User: What do the two chains look like, and how does the starting design sit?

The target is aspartate 1-decarboxylase: MRLKILRAKLHQATVTHAALNYHGSLTIDPELMAAVGLHPYEAVTVGNAATGLRGETYVIPGVPGQGQIELNGAMARLGTVGDRLIIMAFADLEPQELPGFKPRVVILDQHNRILEVIDSPPIERAWVDQTPLVDSLGLPSH

The starting design is a 63-residue minibinder: DEEERQELIAYYQEGTILAAERLAAAARELAADPGSPELRDDYERLLGIYRWYRRKREEALAQ

Structure prediction before any mutation:
């Protein structure tokens, strides 16, 4: 049995550009990608807090240090400049891989600077107490 | 700690490989249409990204 576990999250990423060019993707400043361990071409789920729309795409690195969050191609229908996004990646883990596993979560300000790094507790508590994973919006049991 | 350092090295190594693949593809497109300012700008942007990942890997190795 494999479980889909939150691995990485950029919370409240502000859209800096949206264009209907070809190749639906999400461009992210590679400094932000590194902060949560997102790799180039990794699949992500994207939610737009303003519209409630959700989609899946892959990430590509932008120019380092520019705070880029760009909705490319069909992803541009998901939101407009200034919208705040939740960008998540998940890992498929066997139960024996869960002890010590720790999602990487950051909260961004309106300029896509890191406002807070969330120090999430290791997952083992959820198993022992049979408590469901708490809201992934950065309010884990810590 | 050494485990976190090794994870960071692996992260930037994977990023370097993936950026190099994109850069190689951009180089081939530019070679097929070498007068294109758009293809040249794309190539130079991707070269900058590749160099950034490589430099970050080198920095992590030096720690």
């Amino acid at each position: 049995m494999r479980l889909k576990i939150l691995r990485a999250k950029l919370h409240q990423a502000t859209v800096t550009h949206a264009a209907l060019n070809y190749h639906g993707s999400l461009t992210i400043d590679p400094e932000l990608m590194a902060a949560v361990g997102l790799h180039p071409y990794e699949a992500v789920t994207v939610g737009n807090a303003a519209t409630g729309l959700r989609g899946e795409t892959y990430v590509i690195p932008g120019v380092p240090g520019q705070g880029q969050i760009e909705l490319n191609g069909a992803m541009a229908r998901l939101g407009t400049v200034g919208d705040r996004l939740i960008i998540m990646a998940f890992a498929d883990l066997e139960p024996q891989e869960l002890p010590g596993f720790k999602p990487r979560v950051v909260i961004l300000d309106q300029h896509n600077r890191i406002l807070e790094v969330i120090d999430s507790p290791p997952i083992e508590r959820a198993w022992v107490d049979q408590t469901p994973l708490v809201d992934s919006l950065g309010l884990p049991s810590h | 700690d050494e485990e976190e350092r090794q994870e960071l090295i692996a992260y930037y190594q994977e990023g370097t490989i993936l950026a190099a693949e994109r850069l190689a593809a951009a180089a081939r497109e530019l070679a097929a249409d070498p007068g294109s300012p758009e293809l040249r700008d794309d190539y130079e942007r991707l070269l900058g990204i590749y160099r950034w990942y490589r430099r970050k890997r080198e920095e992590a190795l030096a720690q």

Reply: All structures and outcomes here are computed, with each sequence change judged from a predicted interface rather than measured. The binder uses two helices. From the first, Tyr11, Tyr12, Glu14, Leu18 and Arg22 meet the target between Ala34 and Tyr41, a stretch running from helix through loop into strand. From the second, Ile49, Trp52 and Tyr53 cover the target's Pro30, Glu31, Pro61 and Pro64. This design is the parent until a mutant scores above it.

User: Binder Arg22 lies against the target's Tyr41 and hydrogen-bonds to it, while Trp52 covers Pro30, Glu31 and Pro64. What happens with Arg22 to Tyr plus Trp52 to Tyr?

Reply: The pair is predicted to be very damaging, leaving no reliable binding pose. Tyrosine is stiffer than arginine and smaller than tryptophan, so either replacement could spoil the fit.

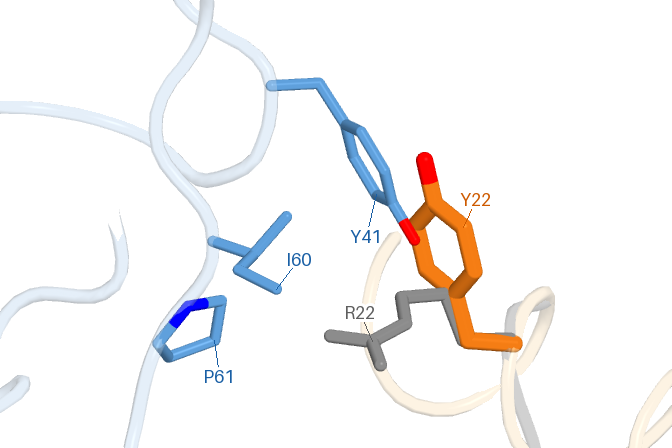
Arg22 to Tyr, overlaid on the parent's pose near Tyr41, Ile60 and Pro61, with the old side chain gray, the new one orange and target residues blue. Throughout, dashed lines are the polar contacts of just the one model drawn; a bond that most other predictions lack is treated as absent in the text.

User: Binder Tyr11 rests on the target's Ala34, Gly37, Leu38 and His39, hydrogen-bonding to the backbone of Ala34 and Leu38. What about Tyr11 to Phe?

Reply: It is predicted to be tolerated, scoring level with the parent, which stays. Phenylalanine loses the hydrogen bonds but touches the same four residues, suggesting that the ring matters more than its hydroxyl.

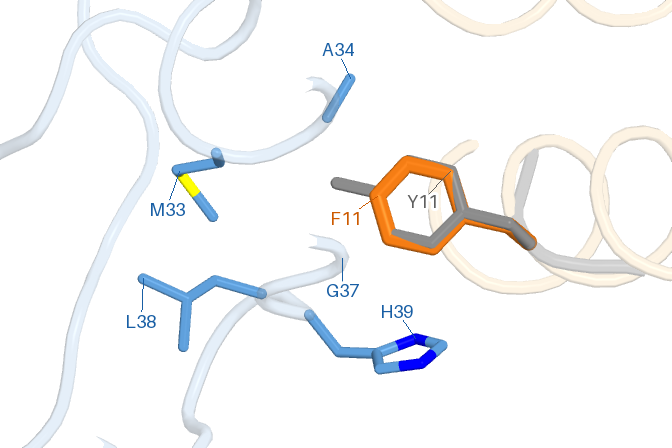
Tyr11 to Phe beside the target's Ala34, Gly37, Leu38 and His39.

User: Suppose Tyr11 to Ile, at that same site, comes with Leu18 to Glu, where the leucine touches the target's Pro40 and Tyr41.

Reply: The mutant scores far below the parent, and its placement is uncertain. It both removes a ring and puts a charge against nonpolar surfaces, and these possible costs cannot be separated here.

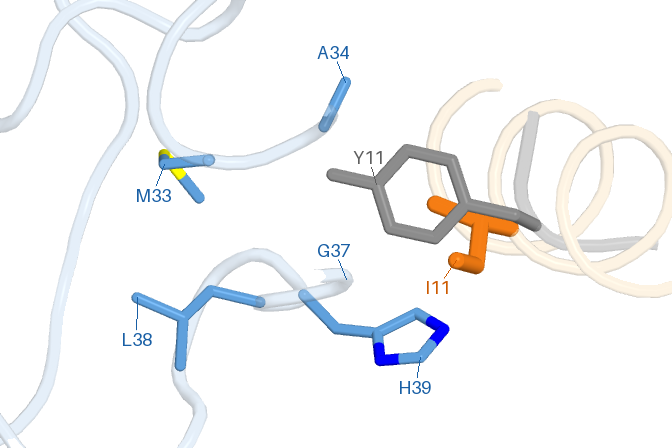
Tyr11 to Ile, overlaid on the parent's pose near the target's Ala34, Leu38 and His39.

User: Binder Gly15 only grazes the target's Pro40, and Arg22 bonds to Tyr41. How does Gly15 to Thr with Arg22 to His fare?

Reply: The modelled interaction gets weaker, with no dependable pose. Threonine may crowd Pro40, or histidine may be too short to reach along Tyr41.

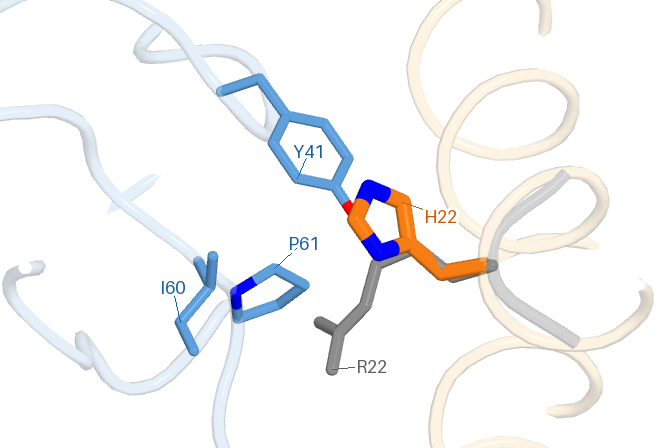
Arg22 to His, overlaid on the parent's pose near the target's Tyr41, Ile60 and Pro61.

User: What about Tyr12 to Leu with Leu18 to Ile? The tyrosine touches the target's Ala34, and the leucine meets Pro40 and Tyr41.

Reply: Together they are predicted to be severely damaging, and the binder finds no clear position. Both new residues are hydrophobic, so shape may be the issue: one loses a flat ring, and the other branches closer to the helix backbone.

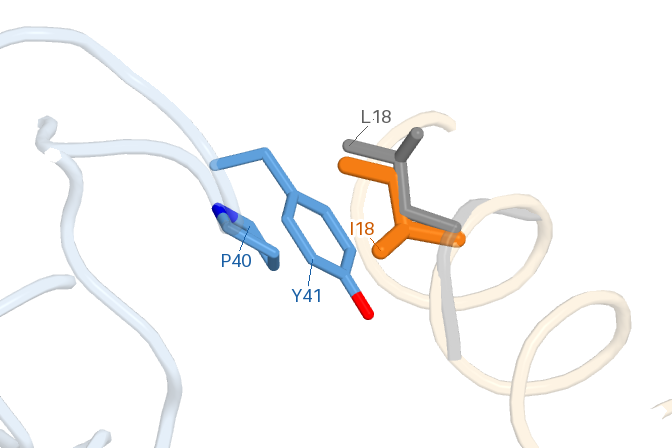
Leu18 to Ile, overlaid on the parent's pose near the target's Pro40 and Tyr41.

User: In the binder's second helix, Tyr53 sits on the target's Pro30 and Pro61. What does Tyr53 to Glu do?

Reply: The modelled interaction gets much weaker, and no trustworthy pose remains. Aromatic faces pack well on proline rings, whereas a carboxylate would probably give up water there without gaining a partner.

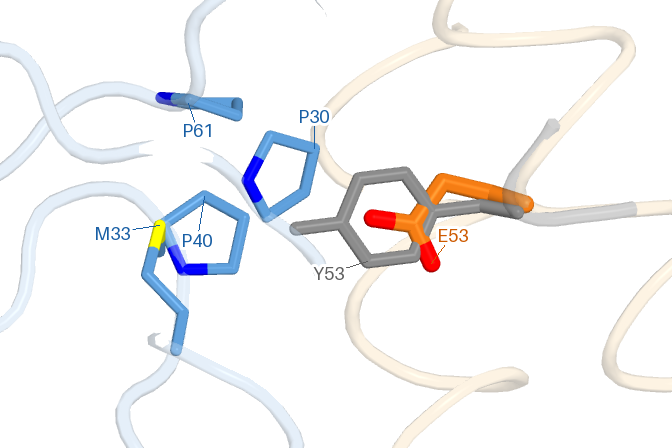
Tyr53 to Glu, overlaid on the parent's pose near the target's Pro30, Pro40 and Pro61.

User: Binder Glu14 leans on the target's His39. How about Glu14 to Lys?

Reply: That scores far below the parent, without a settled pose. Lysine may make a poor partner for the histidine, but there are no reliable contacts to explain the drop.

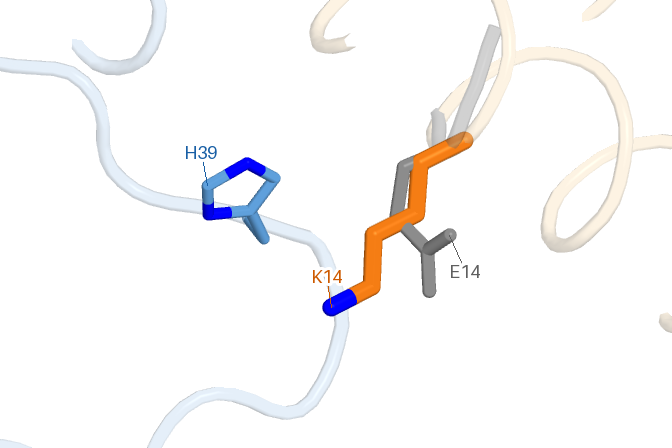
Glu14 to Lys beside the target's His39.

User: And Tyr11 to Trp with Leu18 to Glu, changing the ring on the target's Ala34 and Gly37 to His39, and the leucine on Pro40 and Tyr41?

Reply: Heavy damage is predicted, and the pose is unresolved. Tryptophan could be too bulky, but the glutamate also appears in an earlier low-scoring pair and might account for the loss itself.

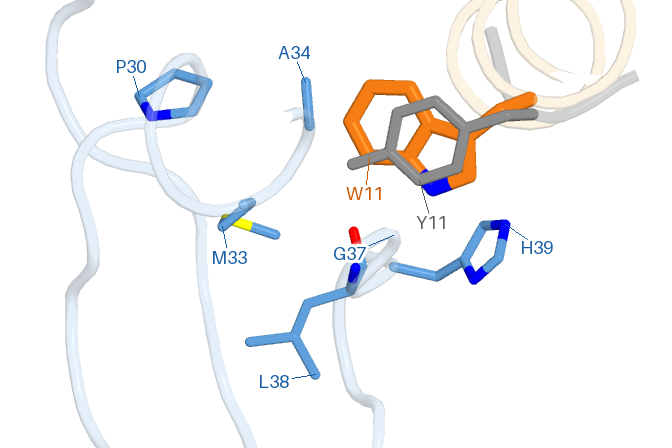
Tyr11 to Trp beside the target's Ala34, Gly37, Leu38 and His39.

User: What does Tyr11 to Ile do alone, replacing the ring that spans the target's Ala34 and the adjoining loop?

Reply: It is enough to make the modelled interaction much weaker and the pose unreliable. Since phenylalanine is tolerated, the likely loss is the broad, flat surface, which a short branched side chain cannot supply.

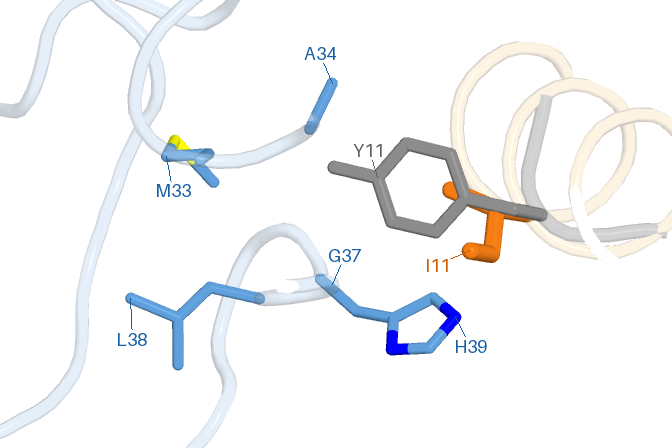
Tyr11 to Ile, overlaid on the parent's pose near the target's Ala34, Gly37, Leu38 and His39.

User: Binder Trp52 bridges the target's Pro30, Glu31 and Pro64. What is the effect of Trp52 to His?

Reply: The mutant falls far below the parent, with no convincing placement. Histidine's small polar ring probably cannot cover both prolines as the double ring of tryptophan does.

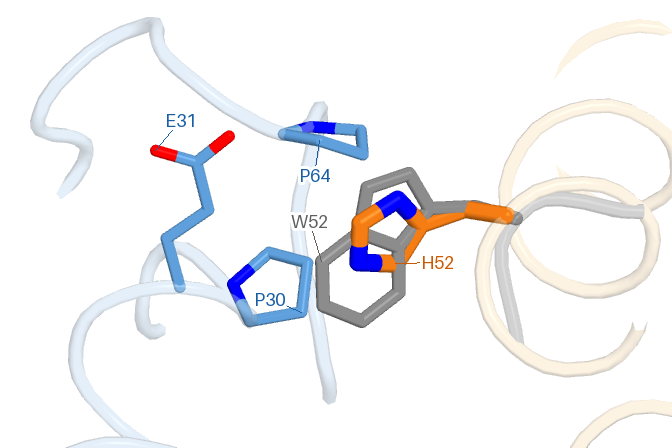
Trp52 to His, overlaid on the parent's pose near the target's Pro30, Glu31 and Pro64.

User: Take Arg22 to Lys with Tyr53 to Phe, whose original residues meet the target's Tyr41 and its Pro30 and Pro61, respectively.

Reply: These are predicted to be very damaging, and the pose becomes uncertain. Both are conservative, keeping the charge at one position and the ring at the other, and the parent's contacts do not explain so large a loss.

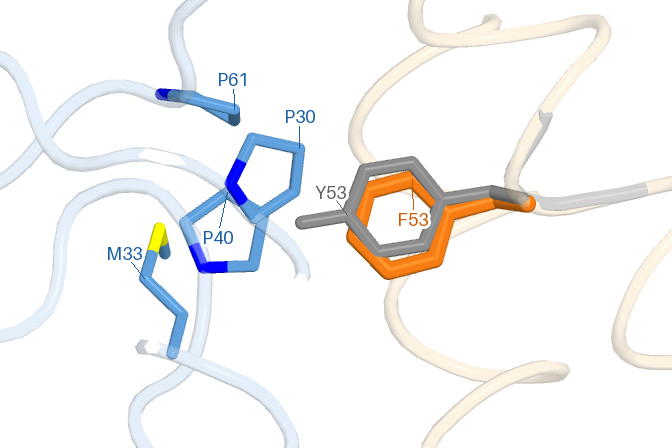
Tyr53 to Phe beside the target's Pro30, Met33, Pro40 and Pro61.

User: Back at the binder's contact with the target's His39, what about Glu14 to Leu?

Reply: It scores below the parent, though less sharply than lysine, and also lacks a firm pose. Nonpolar contact alone may not satisfy the polar histidine ring.

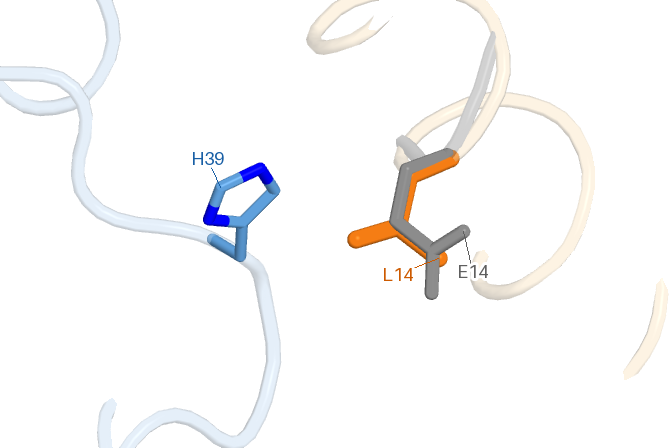
Glu14 to Leu, overlaid on the parent's pose near the target's His39.

User: How does Tyr11 to Glu with Arg22 to Lys go, altering the contacts with the target's Ala34 and nearby loop, and with Tyr41?

Reply: The modelled interaction weakens greatly, and no pose is dependable. Glutamate removes the ring and could face backbone carbonyls unfavorably, though the lysine may contribute too.

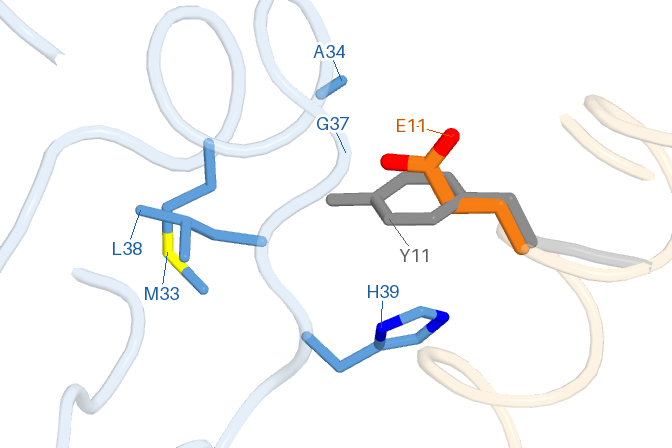
Tyr11 to Glu, overlaid on the parent's pose near the target's Ala34, Leu38 and His39.

User: Consider Gly15 to Val with Trp52 to Tyr. The glycine skims the target's Pro40, and the tryptophan covers Pro30, Glu31 and Pro64.

Reply: This combination is predicted to be damaging, with the binder's position left unclear. A smaller ring at 52 may again cover too little, but crowding by valine is also possible.

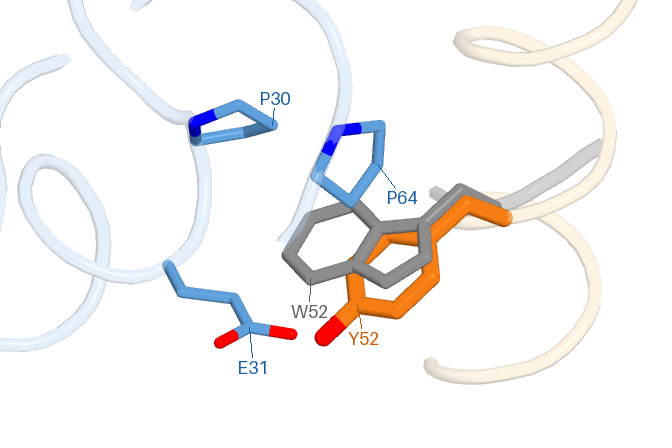
Trp52 to Tyr, overlaid on the parent's pose near the target's Pro30, Glu31 and Pro64.

User: What about Glu14 to Arg with Arg22 to Met, changing the binder's partners for the target's His39 and Tyr41?

Reply: The modelled interaction gets much stronger, and this mutant becomes the parent. Arg14 keeps the contact with His39 and adds a hydrogen bond. Met22 gives up the hydrogen bond to Tyr41 but packs against both Tyr41 and Pro61, where a flexible nonpolar chain plausibly fits well. Neither replacement can take sole credit, and the earlier lysine at 14 suggests that positive charge alone is not enough.

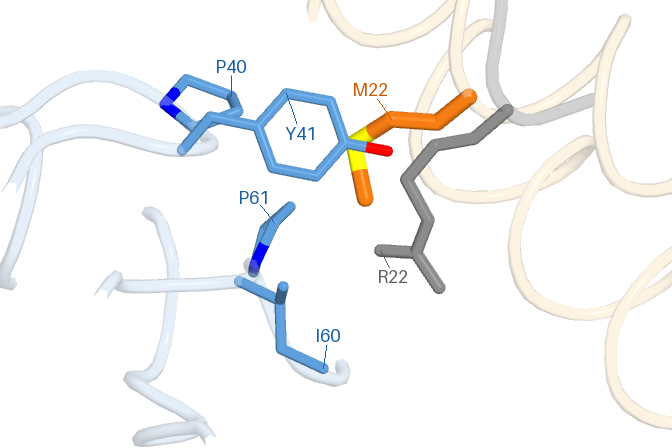
Arg22 to Met beside the target's Pro40, Tyr41, Ile60 and Pro61.

User: Binder Arg14 now touches and hydrogen-bonds to the target's His39. What follows from Arg14 to Tyr?

Reply: It scores below the new parent, so arginine stays. Tyrosine still lies against His39 but makes no hydrogen bond, which suggests that arginine's bond contributes.

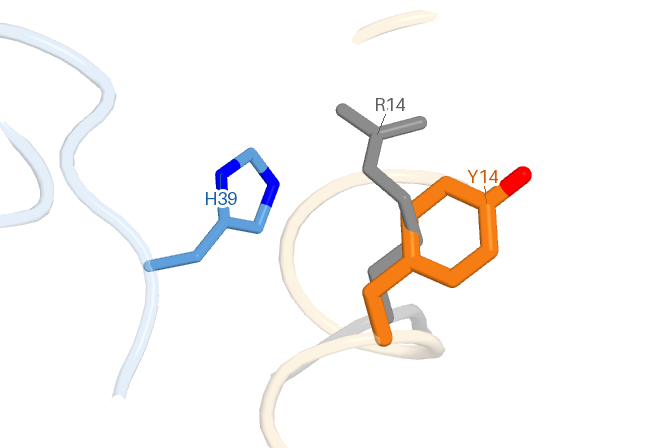
Arg14 to Tyr beside the target's His39.

User: In this parent, Ile49 of the second helix touches the target's Pro61 and Gly62. How does Ile49 to Val do?

Reply: The replacement is predicted to be advantageous and is carried forward. Valine keeps Pro61 but drops Gly62, and the binder's Tyr53 also loses its contact with Pro61. The shorter side chain may let the helix settle more comfortably, although the contacts alone do not explain the gain.

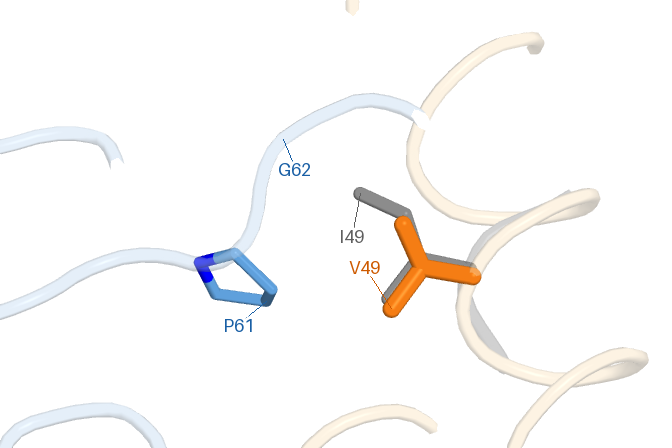
Ile49 to Val beside the target's Pro61 and Gly62.

User: Ala19, in the binder's first helix, has no consistent contact with the target. What about Ala19 to Val?

Reply: It is predicted to be tolerated, with essentially no change, so the parent keeps alanine. Valine brushes the target's Pro40 and Pro61, and the binder's Tyr53 regains Pro61, but these contacts apparently add little.

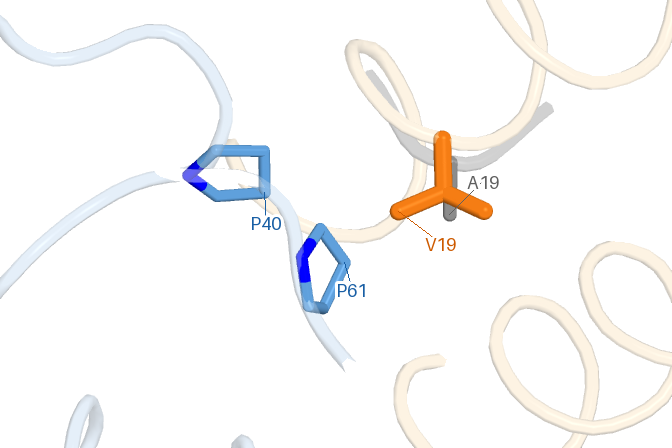
Ala19 to Val beside the target's Pro40 and Pro61.

User: Which design comes out best?

Reply: The one carrying Glu14 to Arg, Arg22 to Met and Ile49 to Val, which scores far above the start and has a confidently predicted interface.

Its sequence is: DEEERQELIAYYQRGTILAAEMLAAAARELAADPGSPELRDDYERLLGVYRWYRRKREEALAQ

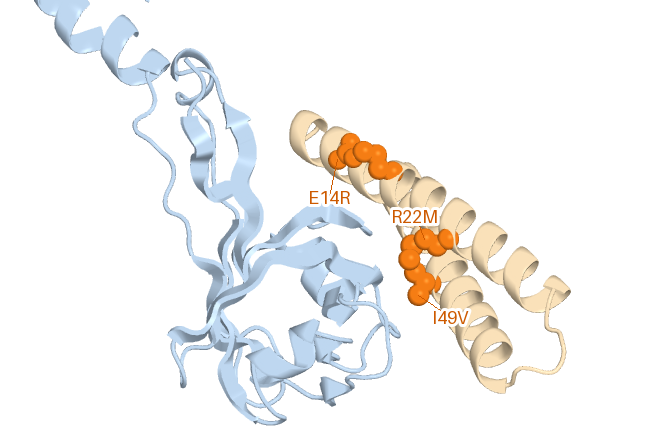
The whole final complex, with the target pale blue, the binder pale orange and side chains that differ from the start as orange spheres.

User: What does this target want from a binder?

Reply: The predictions favor aromatic rings over its largely nonpolar, proline-rich surface. Binder position 11 takes tyrosine or phenylalanine against the target's Ala34 and Gly37 to His39. Trp52 covers the target's Pro30, Glu31 and Pro64, and Tyr53 ends up on Pro30 and Pro40.

They also favor the pairing of Arg14, hydrogen-bonded to the target's His39, with Met22, which finally nestles against Tyr41, Ile60 and Pro61. At 49, valine is preferred to isoleucine beside the target's Pro61. The unchanged Arg45 bonds to that proline's backbone and touches Val63, though its importance is untested. Binder Tyr12 on Ala34, Leu18 on Pro40 and the small Gly15 look worth keeping, but they change only in pairs.

The clearest things to avoid, judging by single replacements, are isoleucine at 11, histidine at 52, glutamate at 53, and lysine, leucine or tyrosine at 14.